The target, a DUF5615 domain-containing protein from Sphingomonas: MKLLADQNVHRRVVLRLRDAGYDVEFILETMPGRLDEQILARPDIGELVFITGDKGFGRWIFDLGLPRPLSILYSRLPQPDWADTADRLLRILEEGVAPGQMITITKDGERTKPFPLGASNG

The starting design, an 86-residue minibinder: QNYRFIRFMLRVLRLFRLMREQGAPPATFRFRVRNVLRRLDRYEAGEIGAENEEDEEDYSGWFAANVAGATPEQRAEFRRRLERLL

In silico complex, binder last:
Amino acid sequence: MKLLADQNVHRRVVLRLRDAGYDVEFILETMPGRLDEQILARPDIGELVFITGDKGFGRWIFDLGLPRPLSILYSRLPQPDWADTADRLLRILEEGVAPGQMITITKDGERTKPFPLGASNG
Amino acid sequence: QNYRFIRFMLRVLRLFRLMREQGAPPATFRFRVRNVLRRLDRYEAGEIGAENEEDEEDYSGWFAANVAGATPEQRAEFRRRLERLL
């Protein structure tokens, strides 16, 4: 399982996930200044768990049914709370991330929204 | 001013250009283009509502919000550009 972290994810979160043994690509390192379209168009997008702090990515998937990651981890936790964000992500990843879902992470817990039926990965 | 529509149209067309450049299988590519054409059909039929910004998980209506400022001629041009990709 490969993780793709959006450039709005705190670098320390990425480092914590890597230290735990996860294969994490950080967009700030590999695709600086990326557009959503560039992420969606990746030939490997359907094999990636996408981590982001931005609501907008879901609009492409849920409204237009366009290419999508394996799953999305959408953090609404404040950026200064990077350690809490990392702890939450590690817990979710250890439990296992089912394909075809957006998991929204808030201070109050996690909510899961399945991707639309009929849409395919990648 | 309907700059929001023009920007949205160009973003969608850019996505399809990038998919083709990245080697998307032709059947998958055409399926995605047809999804957007079907969404446009539903919009013109009045079947799509506005996005509820207060509900972070309600993504419906984002398409309608972006095309609402387009003239019929602009929507027809968007349709033509999408159809040329097929």

The site centred on the target's nonpolar Trp60, Leu64, Leu66 and Pro67, bordered by acidic Asp36, Glu37 and Asp63 and basic Lys55, Arg59, Arg76 and Arg111. The binder's three helices met the nonpolar and acidic parts, while its long loop followed the basic edge.

All structures and outcomes here were computed, with no affinity measured. Each round made two swaps in the incumbent, the best binder so far.

## Round 1

With aspartate in place of Glu51 and isoleucine in place of Glu53, the variant was predicted to bind about as well as the incumbent. Loop position 51 lost its salt bridge to target Arg59, which the isoleucine only grazed, so that bridge appeared dispensable. The starting design stayed.

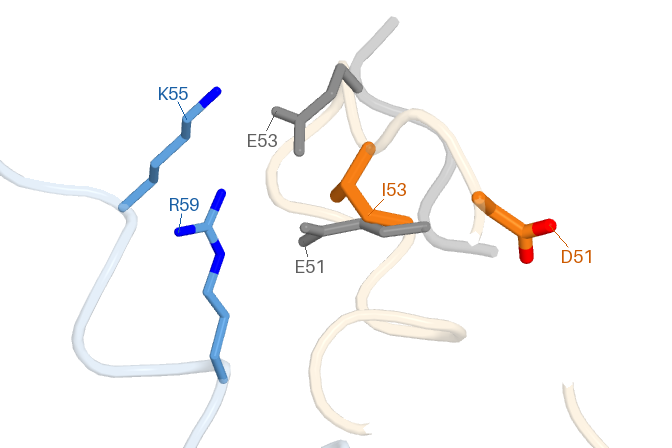
Aspartate in place of Glu51 and isoleucine in place of Glu53, with old side chains gray, new ones orange, and target Lys55 and Arg59 blue. These views use one predicted model apiece and draw its polar contacts as dashes; the description keeps to bonds found in a majority of the models.

## Round 2

Isoleucine in place of Leu18 and tryptophan in place of Tyr59 were together predicted to reduce affinity, and were dropped. Position 18, in helix 1, kept its contacts. In the loop, tryptophan retained tyrosine's partners and added target Met102, so the contacts left the loss unexplained.

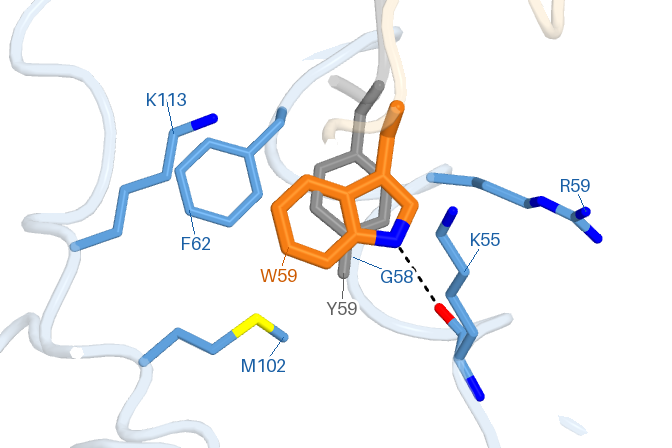
Tryptophan in place of Tyr59, among target Lys55, Phe62 and Met102.

## Round 3

Introduced into the incumbent, alanine in place of Arg11 and leucine in place of Asn35 produced no net change in predicted binding. Helix 1 gave up salt bridges to target Asp36 and Glu37, and helix 2 its hydrogen bonds to the target Gly65 backbone. Such polar contacts may barely repay the cost of shedding water. Neither swap was kept.

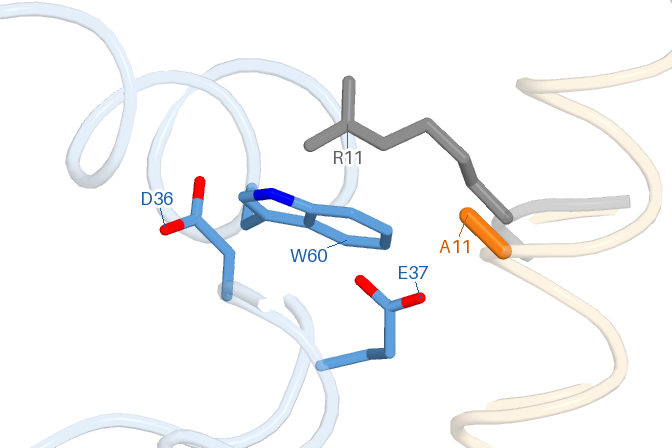
Alanine in place of Arg11, near target Asp36, Glu37 and Trp60.

## Round 4

For aspartate in place of Glu53 and glutamine in place of Glu57, modelled binding remained about the same. The aspartate gained a salt bridge to target Arg59, while the neutral glutamine touched target Arg111 without the former charge pairing. These loop changes may have cancelled, and the incumbent stood.

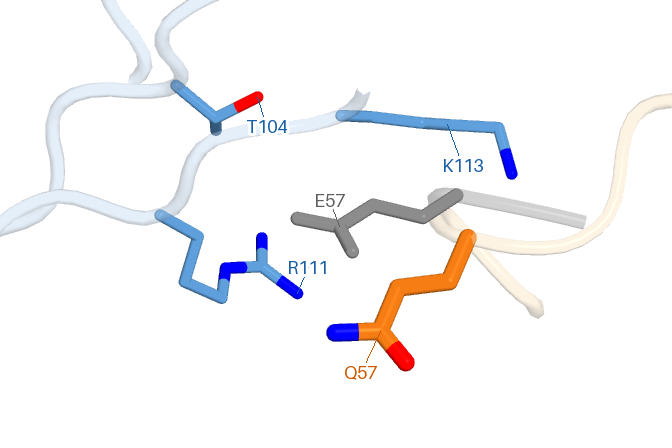
Glutamine in place of Glu57, near target Thr104, Arg111 and Lys113.

## Round 5

The computed outcome of glutamine in place of Leu15 and serine in place of Glu51 was a loss in binding, and both were discarded. Glutamine hydrogen-bonded to the target Glu37 backbone but lost leucine's contact with target Leu40 and Ala41. Serine gave up the bridge that had seemed dispensable in round 1, so a polar amide in a nonpolar patch was the likelier cause.

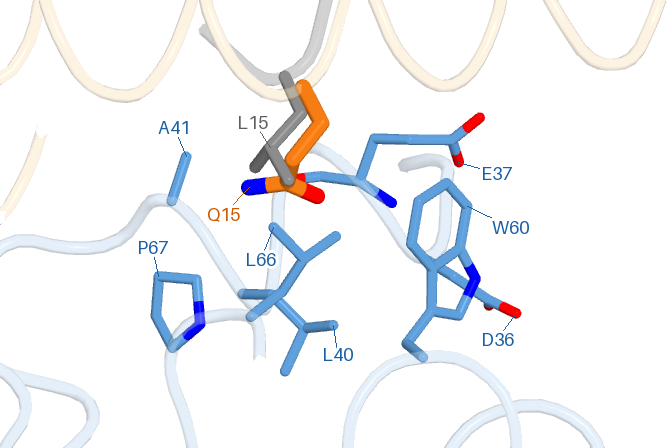
Glutamine in place of Leu15, among target Glu37, Leu40, Trp60 and Leu66.

## Round 6

Leucine in place of Met19 and tyrosine in place of Arg32 rendered the binder far more potent in the prediction. Leucine kept methionine's contacts with target Ala41 and Pro67. Tyrosine, in helix 2, gave up arginine's backbone hydrogen bonds but still lay against target Leu66 and Pro67, a nonpolar surface that plausibly suited a ring better. Binder Thr28 and Phe31 also reached target Ala119 and Gly118. The pair became the incumbent.

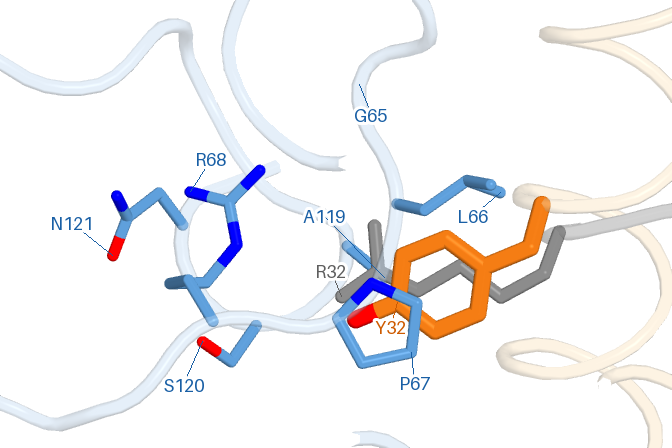
Tyrosine in place of Arg32, beside target Gly65, Leu66 and Pro67.

## Round 7

With aspartate in place of Glu57 and leucine in place of Phe63, the variant was a stronger predicted binder and became the incumbent. Aspartate kept the salt bridge to target Arg111, and leucine, in helix 3, still rested on target Leu64. Binder Glu56 gained bridges to target Arg76 and Arg111, perhaps given room by its shorter neighbour, though neither swap was tested alone.

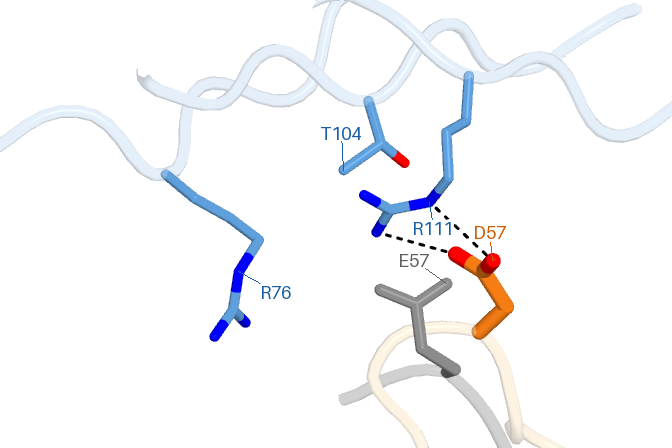
Aspartate in place of Glu57, near target Arg76 and Arg111.

## Round 8

Valine in place of Ala27 and arginine in place of Tyr32 were predicted to reduce affinity sharply, and were rejected. Valine made no lasting contact, where alanine had made little. Arginine hydrogen-bonded to target Ser120 and Asn121, but binder Phe8, Phe31 and Asn35 each lost a contact. Alongside round 6, this suggested that the ring outweighed arginine's hydrogen bonds.

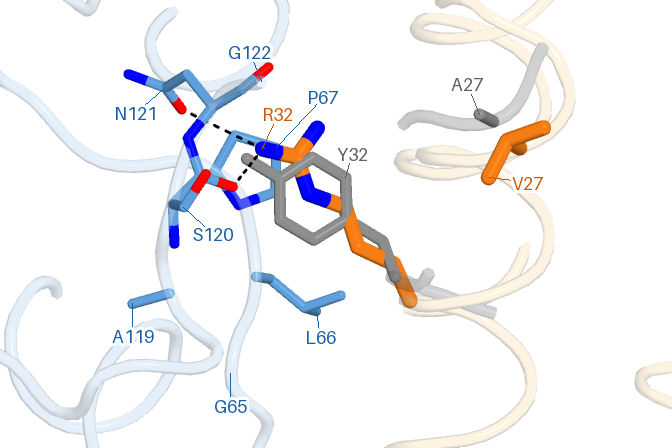
Arginine in place of Tyr32 and valine in place of Ala27, with target Leu66, Pro67, Ser120 and Asn121.

## Round 9

Introducing isoleucine in place of Leu18 and phenylalanine in place of Trp62 produced no net change in modelled binding. Isoleucine withdrew from target Glu37 and Gln38 as helix 1 exchanged several contacts. In helix 3, phenylalanine retained all of tryptophan's partners, suggesting that a smaller ring sufficed. The incumbent stayed.

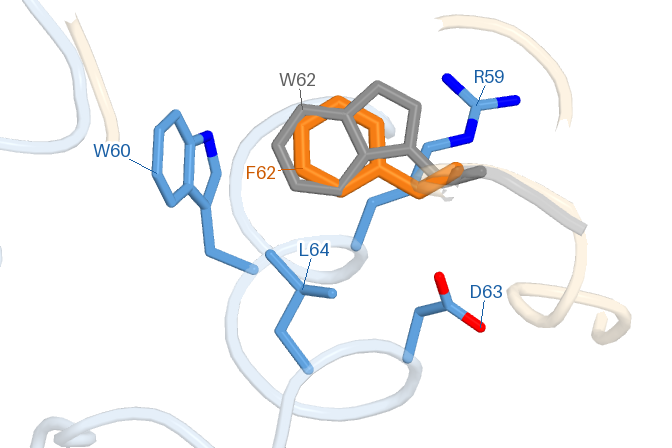
Phenylalanine in place of Trp62, beside target Arg59, Trp60, Asp63 and Leu64.

## Round 10

For aspartate in place of Arg14 and glutamate in place of Asp58, predicted binding held roughly level, and neither was kept. Loop position 58 preserved its backbone hydrogen bond to target Lys55. In helix 1, a salt bridge with target Glu37 became a meeting of like charges, possibly tolerated because water screened them.

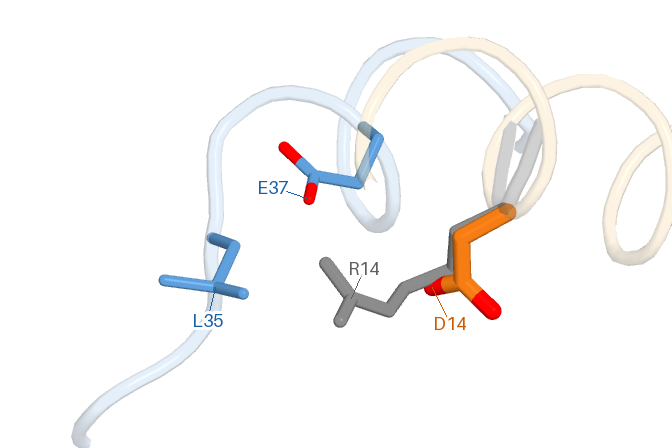
Aspartate in place of Arg14, near target Leu35 and Glu37.

## Round 11

The outcome of methionine in place of Tyr32 and isoleucine in place of Val36 was a predicted loss, leaving the incumbent unchanged. Methionine still touched target Leu66 and Pro67. Isoleucine, also in helix 2, reached target Leu64, which binder Arg39 no longer contacted. Either the missing ring or crowding by the extra carbon could have been responsible.

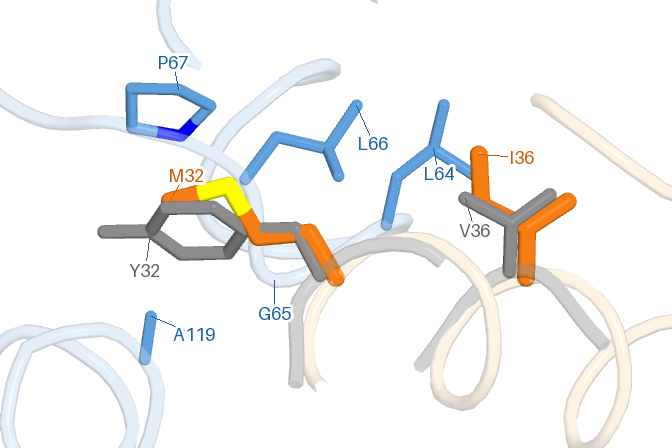
Methionine in place of Tyr32 and isoleucine in place of Val36, with target Leu64, Leu66 and Pro67.

## Round 12

Histidine in place of Arg14 and leucine in place of Ser60 left the binder about equally potent in the model. Histidine traded the salt bridge with target Glu37 for a hydrogen bond, and the loop leucine only brushed target Phe62 and Asp63. Position 14 again looked permissive. Neither swap was carried forward.

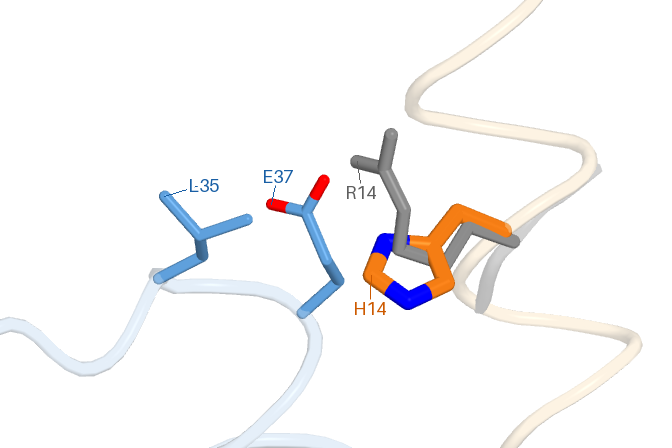
Histidine in place of Arg14, near target Leu35 and Glu37.

## Round 13

With phenylalanine in place of Leu15 and lysine in place of Glu51, the variant was expected to bind about as well as the incumbent, which stayed. The ring kept leucine's partners and reached target Pro67, perhaps offsetting contacts lost by binder Leu18 and Leu19. Lysine gave up bridges to target Lys55 and Arg59 with no evident penalty.

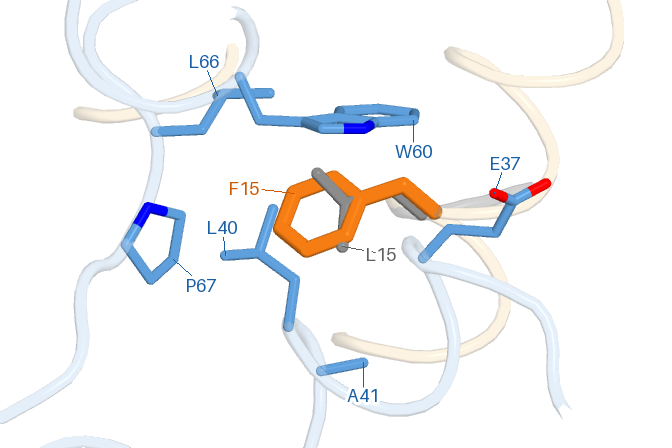
Phenylalanine in place of Leu15, among target Leu40, Trp60, Leu66 and Pro67.

## Round 14

Leucine in place of Phe8 and glutamate in place of Arg14 were computed to reduce affinity, and were dropped. In helix 1, leucine lost the ring's contact with target Leu64, and glutamate scarcely met target Glu37. Since an acid at position 14 had been tolerated in round 10, losing the ring was the more probable cause.

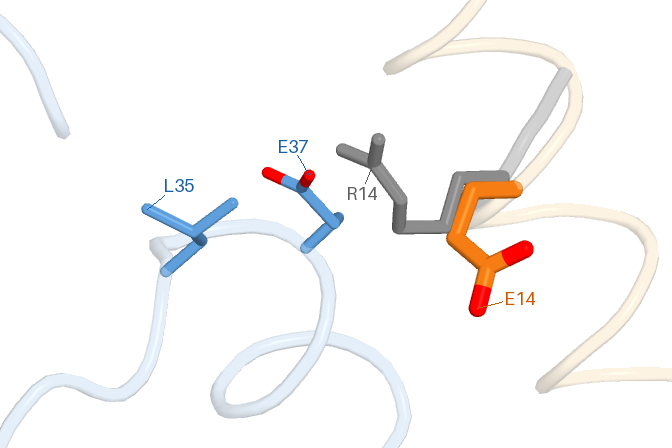
Glutamate in place of Arg14, near target Leu35 and Glu37.

## Round 15

Introduced into the incumbent, tyrosine in place of Phe16 and glycine in place of Glu51 produced a predicted loss in binding. Binder positions 16 and 36 both parted from target Leu66, perhaps because the added hydroxyl fitted that nonpolar surface poorly. Glycine removed the bridges to target Lys55 and Arg59 and may have loosened the loop. Both were discarded.

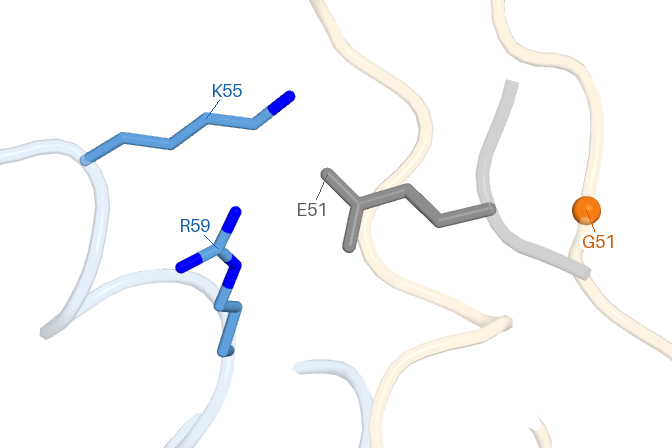
Glycine in place of Glu51, near target Lys55 and Arg59.

## Round 16

For isoleucine in place of Val36 and alanine in place of Gly61, modelled binding deteriorated, so the incumbent stood. The loop alanine, like glycine, only skimmed target Asp63. As in round 11, isoleucine reached target Leu64 while binder Arg39 lost it, which supported the crowding explanation without isolating it.

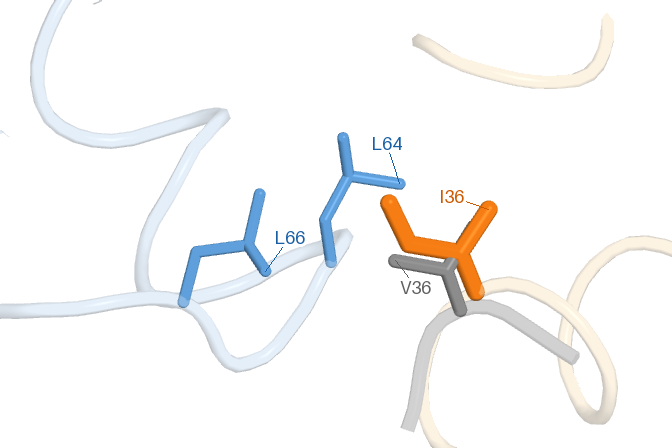
Isoleucine in place of Val36, beside target Leu64 and Leu66.

## Round 17

The predicted outcome of alanine in place of Val36 and serine in place of Glu56 was a large loss. Alanine fell short of target Leu66, and serine could not replace the salt bridges to target Arg76 and Arg111. Binder Glu51 lost its bridges too. Both packing and charge pairing probably suffered, and the pair was rejected.

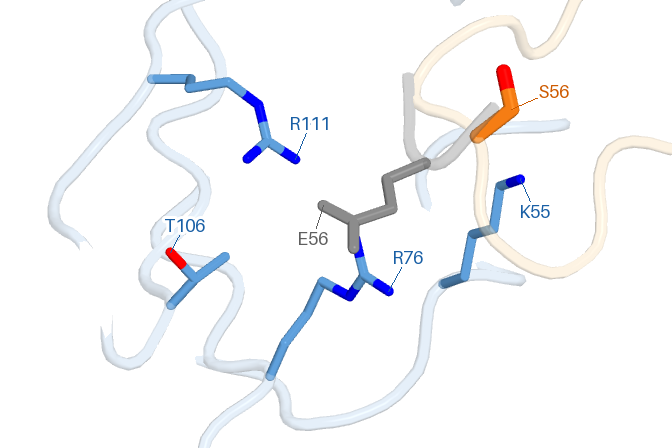
Serine in place of Glu56, near target Lys55, Arg76 and Arg111.

## Round 18

Leucine in place of Gln22 and phenylalanine in place of Tyr59 rendered the binder far less potent in the prediction, and were dropped. Position 22, in helix 1, shifted from target Pro43 to Ala41. The loop ring lost target Lys113, and binder Glu51 its bridges. With round 2, this hinted that tyrosine's particular shape and hydroxyl helped seat the loop.

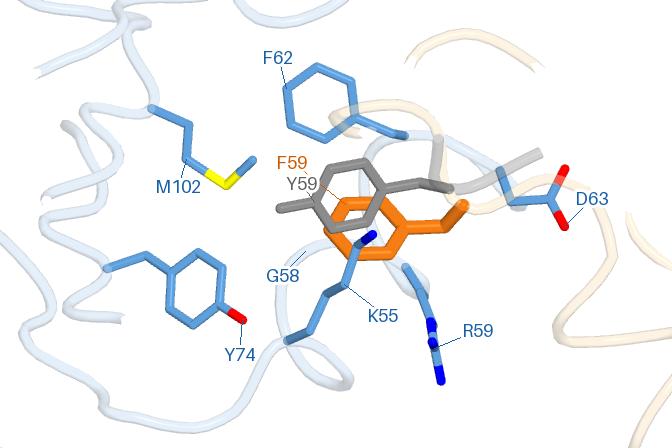
Phenylalanine in place of Tyr59, among target Lys55, Arg59, Phe62 and Met102.

## Round 19

With tyrosine in place of Arg39 and phenylalanine in place of Ser60, the variant was a much weaker predicted binder and was set aside. Helix 2 lost arginine's salt bridge and hydrogen bond to target Asp63, and binder Trp62 lost its packing against target Asp63 and Leu64. A new backbone hydrogen bond from position 60 to target Asp63 apparently could not compensate.

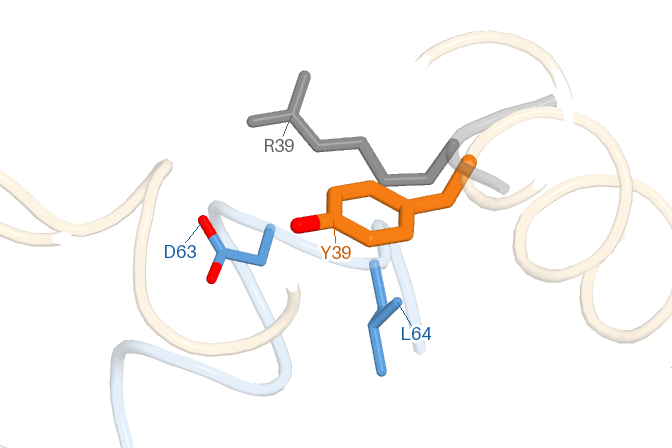
Tyrosine in place of Arg39, beside target Asp63 and Leu64.

## What the predictions favored

The best design came from round 7 and was predicted to bind far better than the start. It carried leucine in place of Met19, tyrosine in place of Arg32, aspartate in place of Glu57 and leucine in place of Phe63.

Its sequence: QNYRFIRFMLRVLRLFRLLREQGAPPATFRFYVRNVLRRLDRYEAGEIGAENEEDEDDYSGWLAANVAGATPEQRAEFRRRLERLL

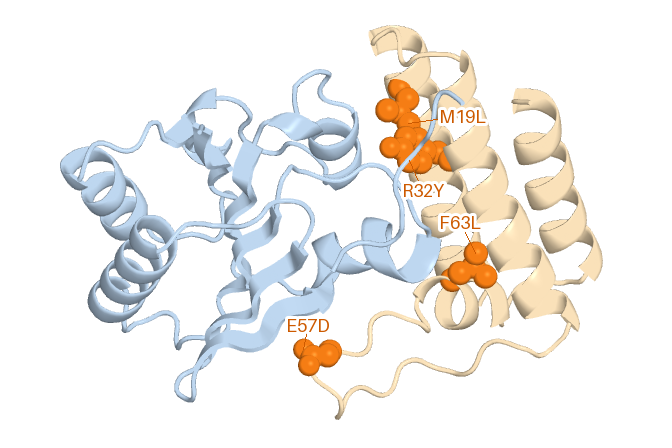
The final complex, with the target pale blue, the binder pale orange, and side chains that differ from the start as orange spheres.

Because swaps came in pairs, preferences at single positions remained inferences. Against the target's Trp60, Leu64, Leu66 and Pro67, the predictions favored a closely fitted nonpolar binder face: phenylalanine at 8 and 16, leucine or phenylalanine at 15, tyrosine at 32 and valine at 36, accompanied by leucine at 19 and 63 and an aromatic ring at 62. Around that face, they favored arginine at 39 for target Asp63, acids at 56 and 57 for target Arg76 and Arg111, and tyrosine at 59.

Binder positions 11, 14 and 51 could each lose their salt bridges without a net predicted cost. The changes to avoid were added polarity at 15 or 16, loss of the ring at 8 or 32, a larger or smaller residue at 36, a different ring at 59, and loss of charge at 39 or 56.